A binder for this site on a bacterial polymerase nucleotidyl transferase domain-containing protein faced a mixed chemical problem. Nonpolar side chains from a helix, a strand and neighboring loops lay among amides, charges and exposed backbone. Covering nonpolar surface is generally favorable, but polar groups buried along with it need new partners to replace water.

The target sequence was: MDNPNLTKNQKAALQGYLGILQRNYQDKILQVVLFGSVARGECDQESDIDLLVVLKNGDRRLRDEISMASFDLILKYDVILSPMVMDRETYEWHKRYKDPLYNSIKKDGIDLWMKR

The starting binder was a nanobody (VHH): QVQLVESGGGLVQTGGSLRLSCAASGRTSSIYTMGWFRQAPGKEREFVSSITLKLGLTFYANSVKGRFTISRDNAKNTVYLQMNSLKAEDTAVYYCAALSRFVYEPLLVSDVDYWGQGTQVTVSS

The two are predicted to dock like this:
Amino acid sequence: MDNPNLTKNQKAALQGYLGILQRNYQDKILQVVLFGSVARGECDQESDIDLLVVLKNGDRRLRDEISMASFDLILKYDVILSPMVMDRETYEWHKRYKDPLYNSIKKDGIDLWMKR
Amino acid sequence: QVQLVESGGGLVQTGGSLRLSCAASGRTSSIYTMGWFRQAPGKEREFVSSITLKLGLTFYANSVKGRFTISRDNAKNTVYLQMNSLKAEDTAVYYCAALSRFVYEPLLVSDVDYWGQGTQVTVSS
């Protein structure tokens, strides 16, 4: 079911961020997943847009850079856009231990990134 | 393996409206982005609009923003282009396009995996 009840500003921020990721970081990103209340369609104008961004390989600088790419969009559109950026090894630990993040992604996640 | 069938073209006066439809069939489960291009006589095929099929994120050429609206019905594997406030410069053959991946920016012709046959839209005074 593809029923996110995003406001116009939330859609614009999400479109802008996904565009930045695809233009500038496509070769570094393994996966992008929308999760949380927005993915479940349980959202309003103050809801976080929660994104998991999994990097193929990444150091702290790259993770910070990708996370910081959201800041201008948050300010421009007055929305809560919350990228959770991690490398592949870190995400594999979440999967291995089946913690609340992994369970949320598995249950409600909407994949926004097709591998080539 | 994917077939795209357009409908809804025709002749309309300036200021009028038309609604184009594009139904996809075949291996549609691999299609993640659909859209519209148009080609006027003597010009290159140009992007009009696209929509991602999971979240319905939409993109428009500057020349059509505010006048055209793309939408989808995933149950029918169909996308629509509502064209309002039509102008003479909108006269073109409109082509449905489909891609096997997400694209979060205006499409290029080179991005397109499958094309429809095209439907003529003619806007007269």

All complexes were computed models, and the binding outcomes were predictions drawn from them. Residues are numbered sequentially along each chain, without an antibody scheme. Every mutation was in the binder, and each variant was built from and compared with the best design so far, initially the starting nanobody.

The first variant carried Y104Q in CDR3. The tyrosine lay against target L18 and L112, with hydrogen bonds from its hydroxyl to the L112 backbone and from its own backbone to target Q22. Predicted affinity was much lower. The variant could not be placed reliably on the target, but glutamine probably lacked the reach and broad nonpolar face of tyrosine.

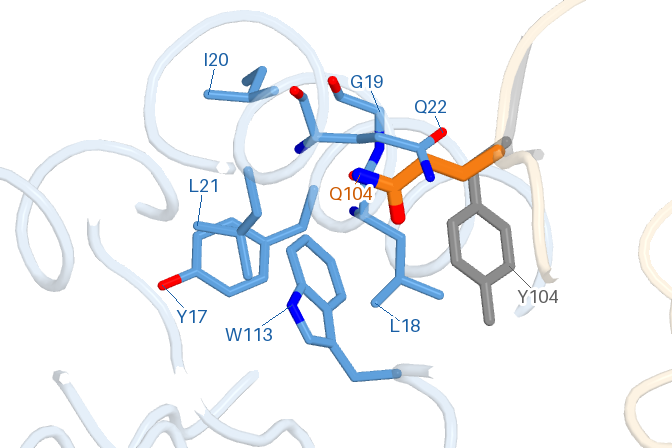
Y104Q is laid onto the earlier pose, with the old side chain gray, the new one orange and target residues, including L18 and Q22, blue. The close-ups each come from a single predicted structure, whose polar contacts are dashed; the discussion ignores those that don't recur across predictions.

L57V shortened a CDR2 leucine that rested against target Q15. It was predicted to weaken binding greatly, and no dependable binding mode emerged. Valine branches closer to the backbone, so it may have fallen short of the target helix or strained its own loop.

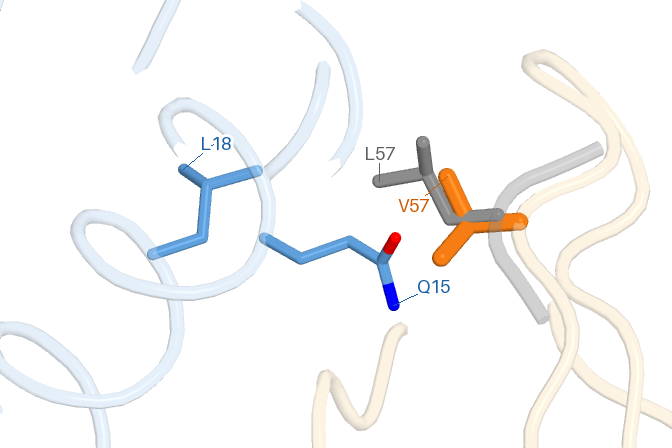
L57V is shown with target Q15 and L18.

Next came T58L, at a CDR2 threonine whose backbone hydrogen-bonded to target Q15. This variant was expected to be a far weaker binder, and its position was uncertain. Leucine retains the same backbone groups, so the contact alone did not explain the loss.

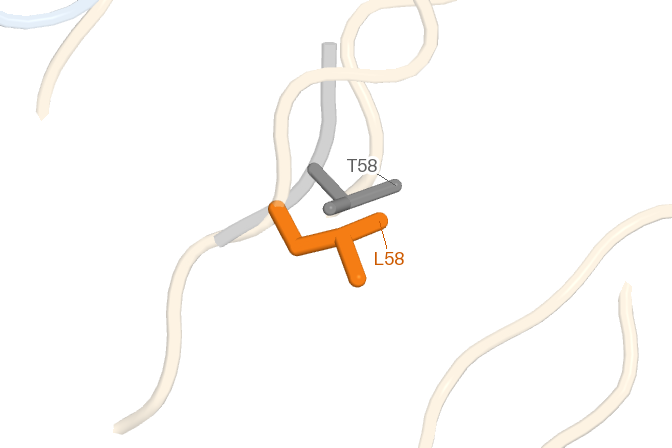
T58L is shown with no target residue near enough to draw.

L53G+L55Y changed two CDR2 leucines. L53 had no persistent target contact, whereas L55 nestled among target P4, L34, I110 and L112. The pair was predicted to be severely damaging and gave no trustworthy complex. Tyrosine may have crowded the nonpolar cluster, or glycine may have loosened the loop, but the effects could not be separated.

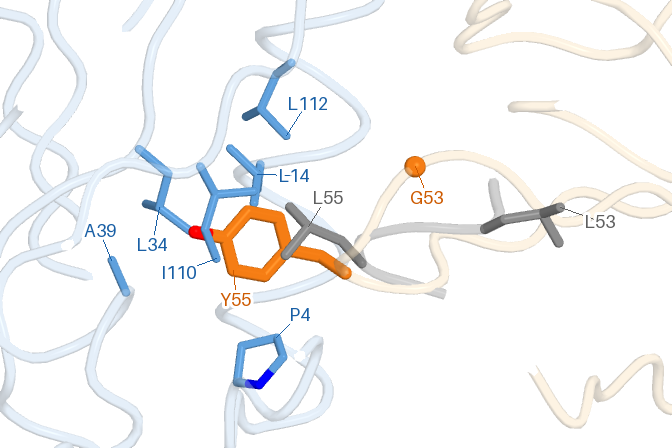
L53G+L55Y is laid onto the earlier pose, near target P4, L34, I110 and L112.

L55Q changed only the leucine within that cluster. Predicted affinity was again much lower, with no settled orientation. Glutamine is close to leucine in size, which suggested a cost for placing a polar amide among hydrocarbon side chains.

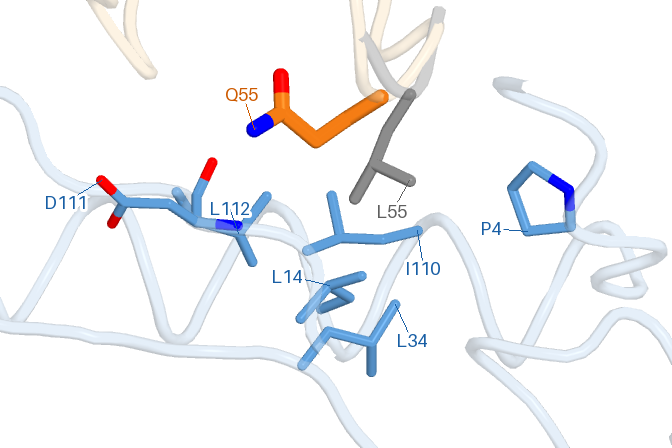
L55Q is laid onto the earlier pose, near target P4, L34, I110 and L112.

L55M offered the same target residues a flexible, nonpolar methionine. It was predicted to weaken binding, though less severely than glutamine. Its contacts remained uncertain, but the comparison suggested that nonpolar character helped and that the branched shape of leucine mattered too.

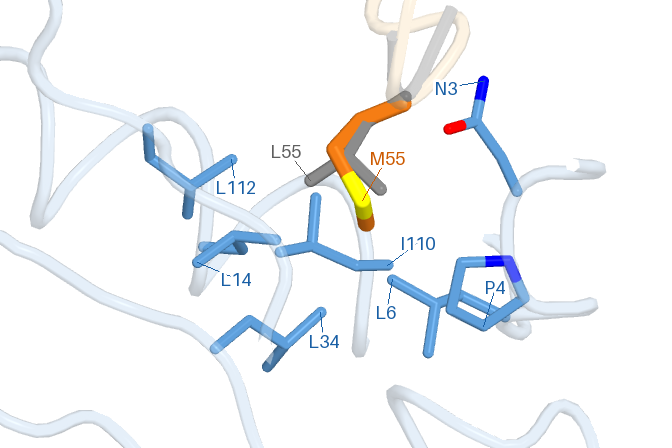
L55M is shown among target residues including P4, L34, I110 and L112.

R101Q+Y104A removed a CDR3 positive charge near target R116, together with the ring that met target L18 and L112. The variant was expected to be a much weaker binder, and the model did not define its interface. Given Y104Q, loss of the tyrosine was a plausible cause, although the contribution of R101Q was unknown.

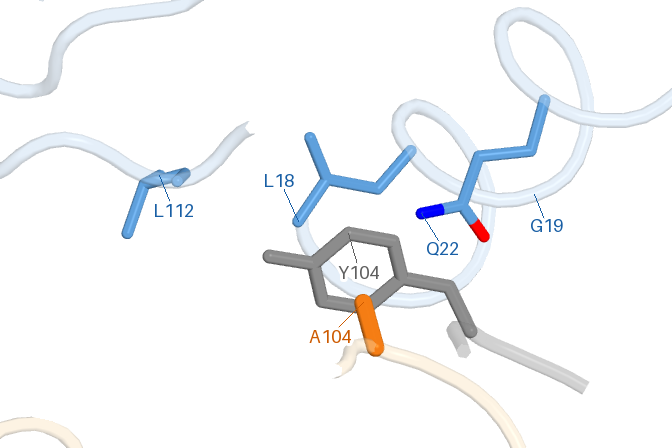
Y104A is shown with target L18, G19, Q22 and L112.

F102D replaced a CDR3 phenylalanine that lay along target L112, W113 and M114 while its backbone hydrogen-bonded to target Q22. The mutation was predicted to be damaging. No new contacts could be assigned with confidence, but a small, charged aspartate was probably a poor cover for this largely nonpolar stretch.

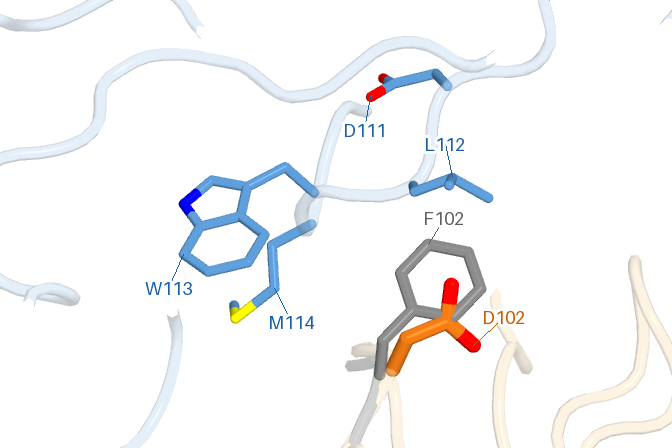
F102D is shown with target D111, L112, W113 and M114.

L57V+F102W enlarged the ring on that stretch and shortened the leucine beside target Q15. Predicted affinity was far lower, and the binding geometry was unresolved. Because L57V alone had produced a large predicted loss, the result said little about tryptophan at binder position 102.

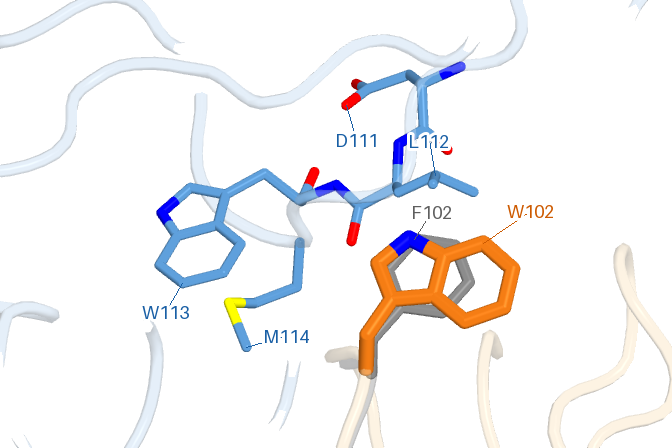
F102W is shown with target D111, L112, W113 and M114.

V103G removed a CDR3 side chain at a position that only grazed target Q22. It was predicted to weaken binding sharply, leaving no credible placement. So slight a contact did not account for this. Glycine may instead have made the backbone between binder F102 and Y104 too mobile to hold their rings in place.

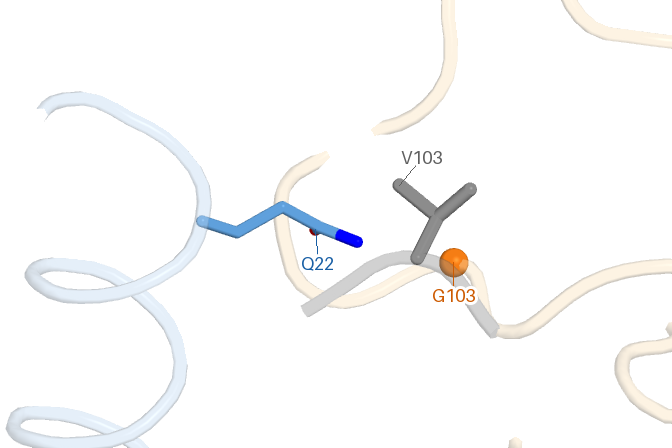
V103G is laid onto the earlier pose beside target Q22.

T58F put an aromatic ring on the residue whose backbone bonded to target Q15. The change was predicted to be highly damaging, and the complex was poorly defined. With leucine and phenylalanine both disfavored, the shape of CDR2 may have depended on a small or polar side chain here.

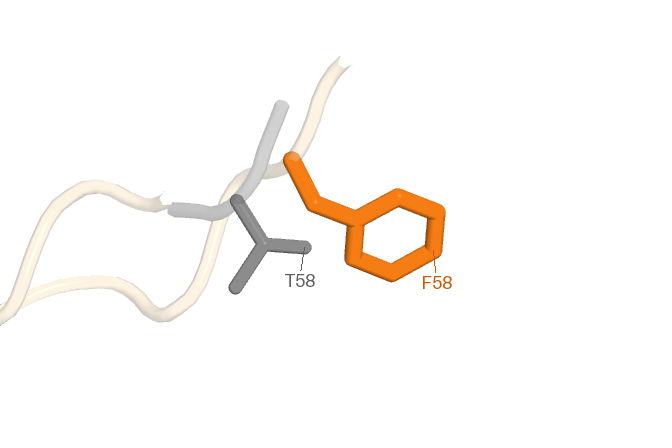
T58F is shown with no target residue within drawing range.

In CDR1, Y32K replaced a tyrosine that leaned on target M114. A much weaker binder was expected from the model, which left the lysine's contacts unclear. Aromatic rings pair well with methionine, and a flexible, charged chain probably could not offer a comparable surface.

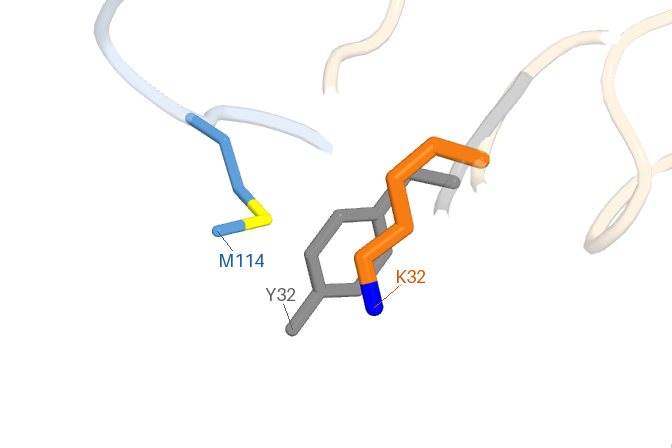
Y32K is shown with target M114.

F59Y added a hydroxyl to a CDR2 ring that rested on target Q15. Predicted affinity was higher. The tyrosine kept that contact, and binder R101 now touched target M114. The hydroxyl may have suited the polar surroundings, although no hydrogen bond from it to the target was evident. This variant became the best design so far.

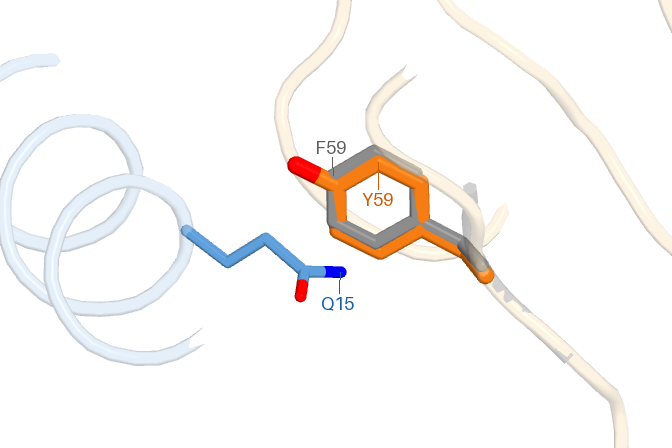
F59Y is shown with target Q15.

On that background, Y104F removed the hydroxyl that bonded to the target L112 backbone while retaining the ring that met target L18. It was predicted to weaken binding greatly. Although no reliable structure resulted, the loss of a single oxygen pointed to that hydrogen bond as an important anchor.

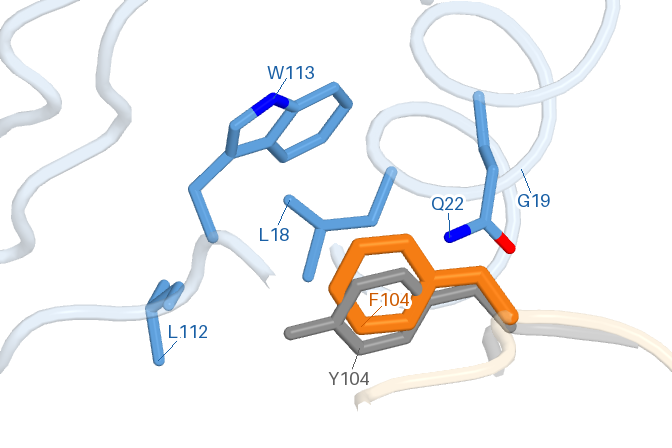
Y104F is laid onto the earlier pose, near target L18, Q22 and L112.

Y59N exchanged the ring against target Q15 for a small amide. The mutation was predicted to be tolerated, with affinity about unchanged. Asparagine hydrogen-bonded to Q15, while binder E105 gained contact with target G19 and R23, including a salt bridge to the arginine. These interactions may have offset the lost ring. The best design so far kept Y59.

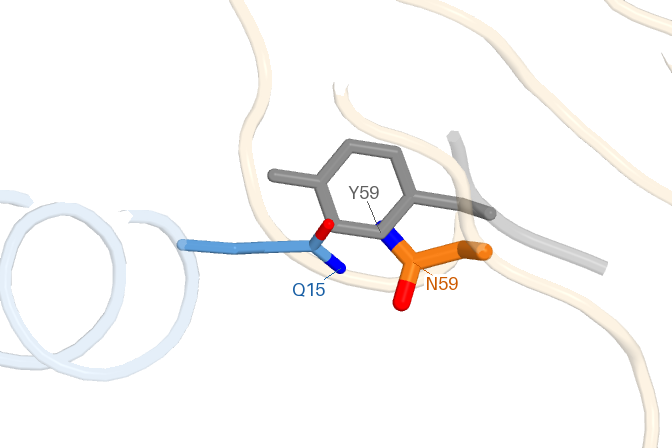
Y59N is shown with target Q15.

Y104L substituted an aliphatic side chain for the tyrosine that touched target L18 and bonded to the target L112 backbone. Predicted affinity was far lower, with no convincing arrangement of the partners. Nonpolar bulk was apparently insufficient, consistent with a need for a hydroxyl held at the end of a rigid ring.

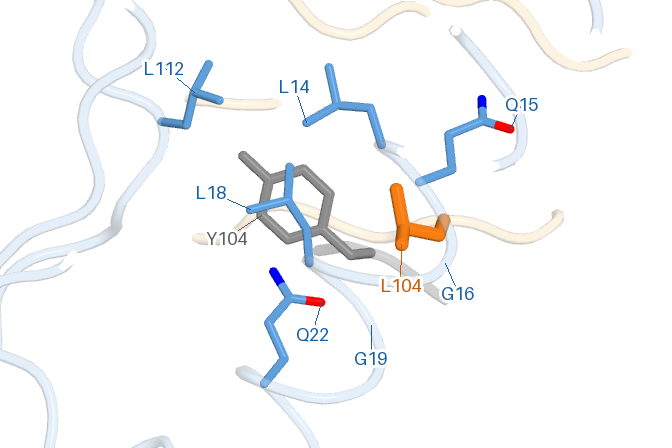
Y104L is shown with target residues including Q15, L18, Q22 and L112.

G56D added a carboxylate at a CDR2 glycine that only brushed target K11. It was predicted to strengthen binding greatly. The aspartate hydrogen-bonded to target N3, while binder R101 lost its contact with target M114. The new bond, a less flexible loop or attraction to the nearby lysine could each have contributed. G56D was carried forward with F59Y.

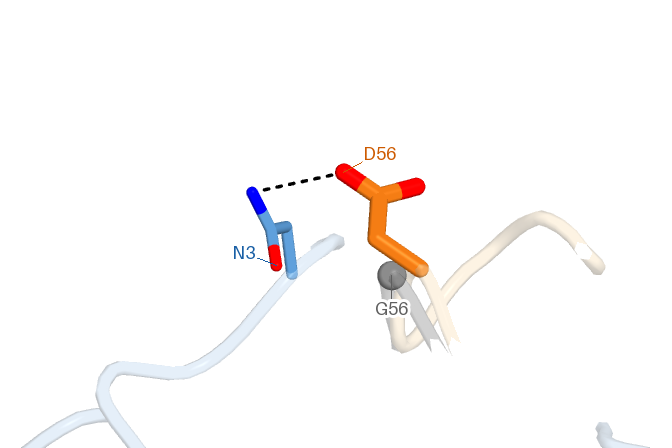
G56D is shown with target N3.

R101I+P106G changed two CDR3 residues, neither of which touched the target consistently in the best design so far. The pair was predicted to be advantageous and was kept. I101 lay against target K115 and R116, while G106 made no lasting contact. Binder L55, L57 and F102 gained contacts with target L34, L14 and D111, respectively, and binder T58 lost its backbone bond to target Q15. Isoleucine may have met the hydrocarbon stems of the basic residues without repelling their charges, and glycine may have let the loop adjust, but neither mutation was tested alone.

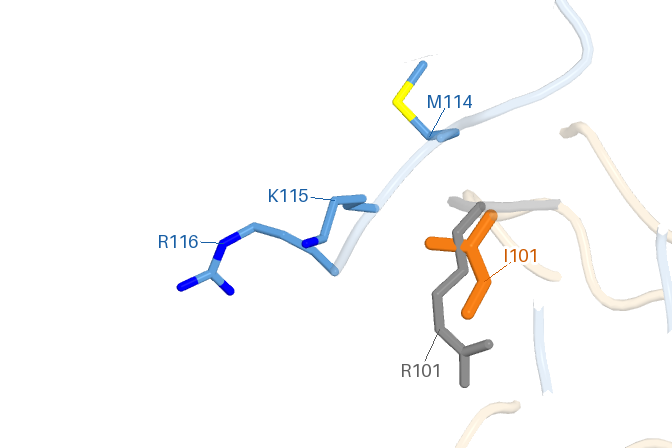
R101I is shown with target M114, K115 and R116.

The best design overall was therefore G56D+F59Y+R101I+P106G. Its interface was modeled with confidence, and its predicted affinity was much higher than that of the starting nanobody.

Its sequence was: QVQLVESGGGLVQTGGSLRLSCAASGRTSSIYTMGWFRQAPGKEREFVSSITLKLDLTYYANSVKGRFTISRDNAKNTVYLQMNSLKAEDTAVYYCAALSIFVYEGLLVSDVDYWGQGTQVTVSS

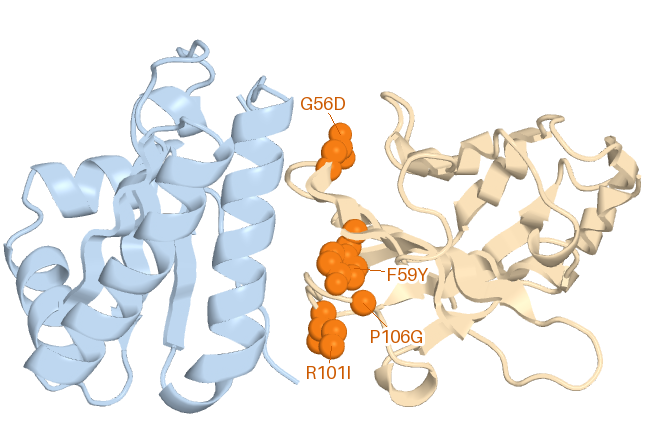
The final complex is shown with the target pale blue, the binder pale orange and the side chains that differ from the start as orange spheres.

For this target, the predictions favored closely fitted nonpolar side chains supported by well-placed hydrogen bonds. In CDR2, they favored leucine at 55, against target P4, L34 and L112, and at 57, along target K11, L14 and Q15. Aromatic residues carried much of the rest: Y32 on target M114, F102 across target D111 to M114, and Y104 on target L18 with its hydroxyl reaching the target L112 backbone. Binder K54 touched target I110 and binder E105 paired with target R23, though neither was varied.

The predictions also favored aspartate at binder position 56, although its bond to target N3 was not among the final model's steady contacts, and a side chain with a polar group at 59. Isoleucine at 101, facing the target's basic end, was favored in combination with glycine at 106. They disfavored the polar or charged replacements tried at 32, 55 and 102, even modest changes of shape at 55 and 57, bulky nonpolar residues at 58, glycine at 103, and every tested substitute for Y104.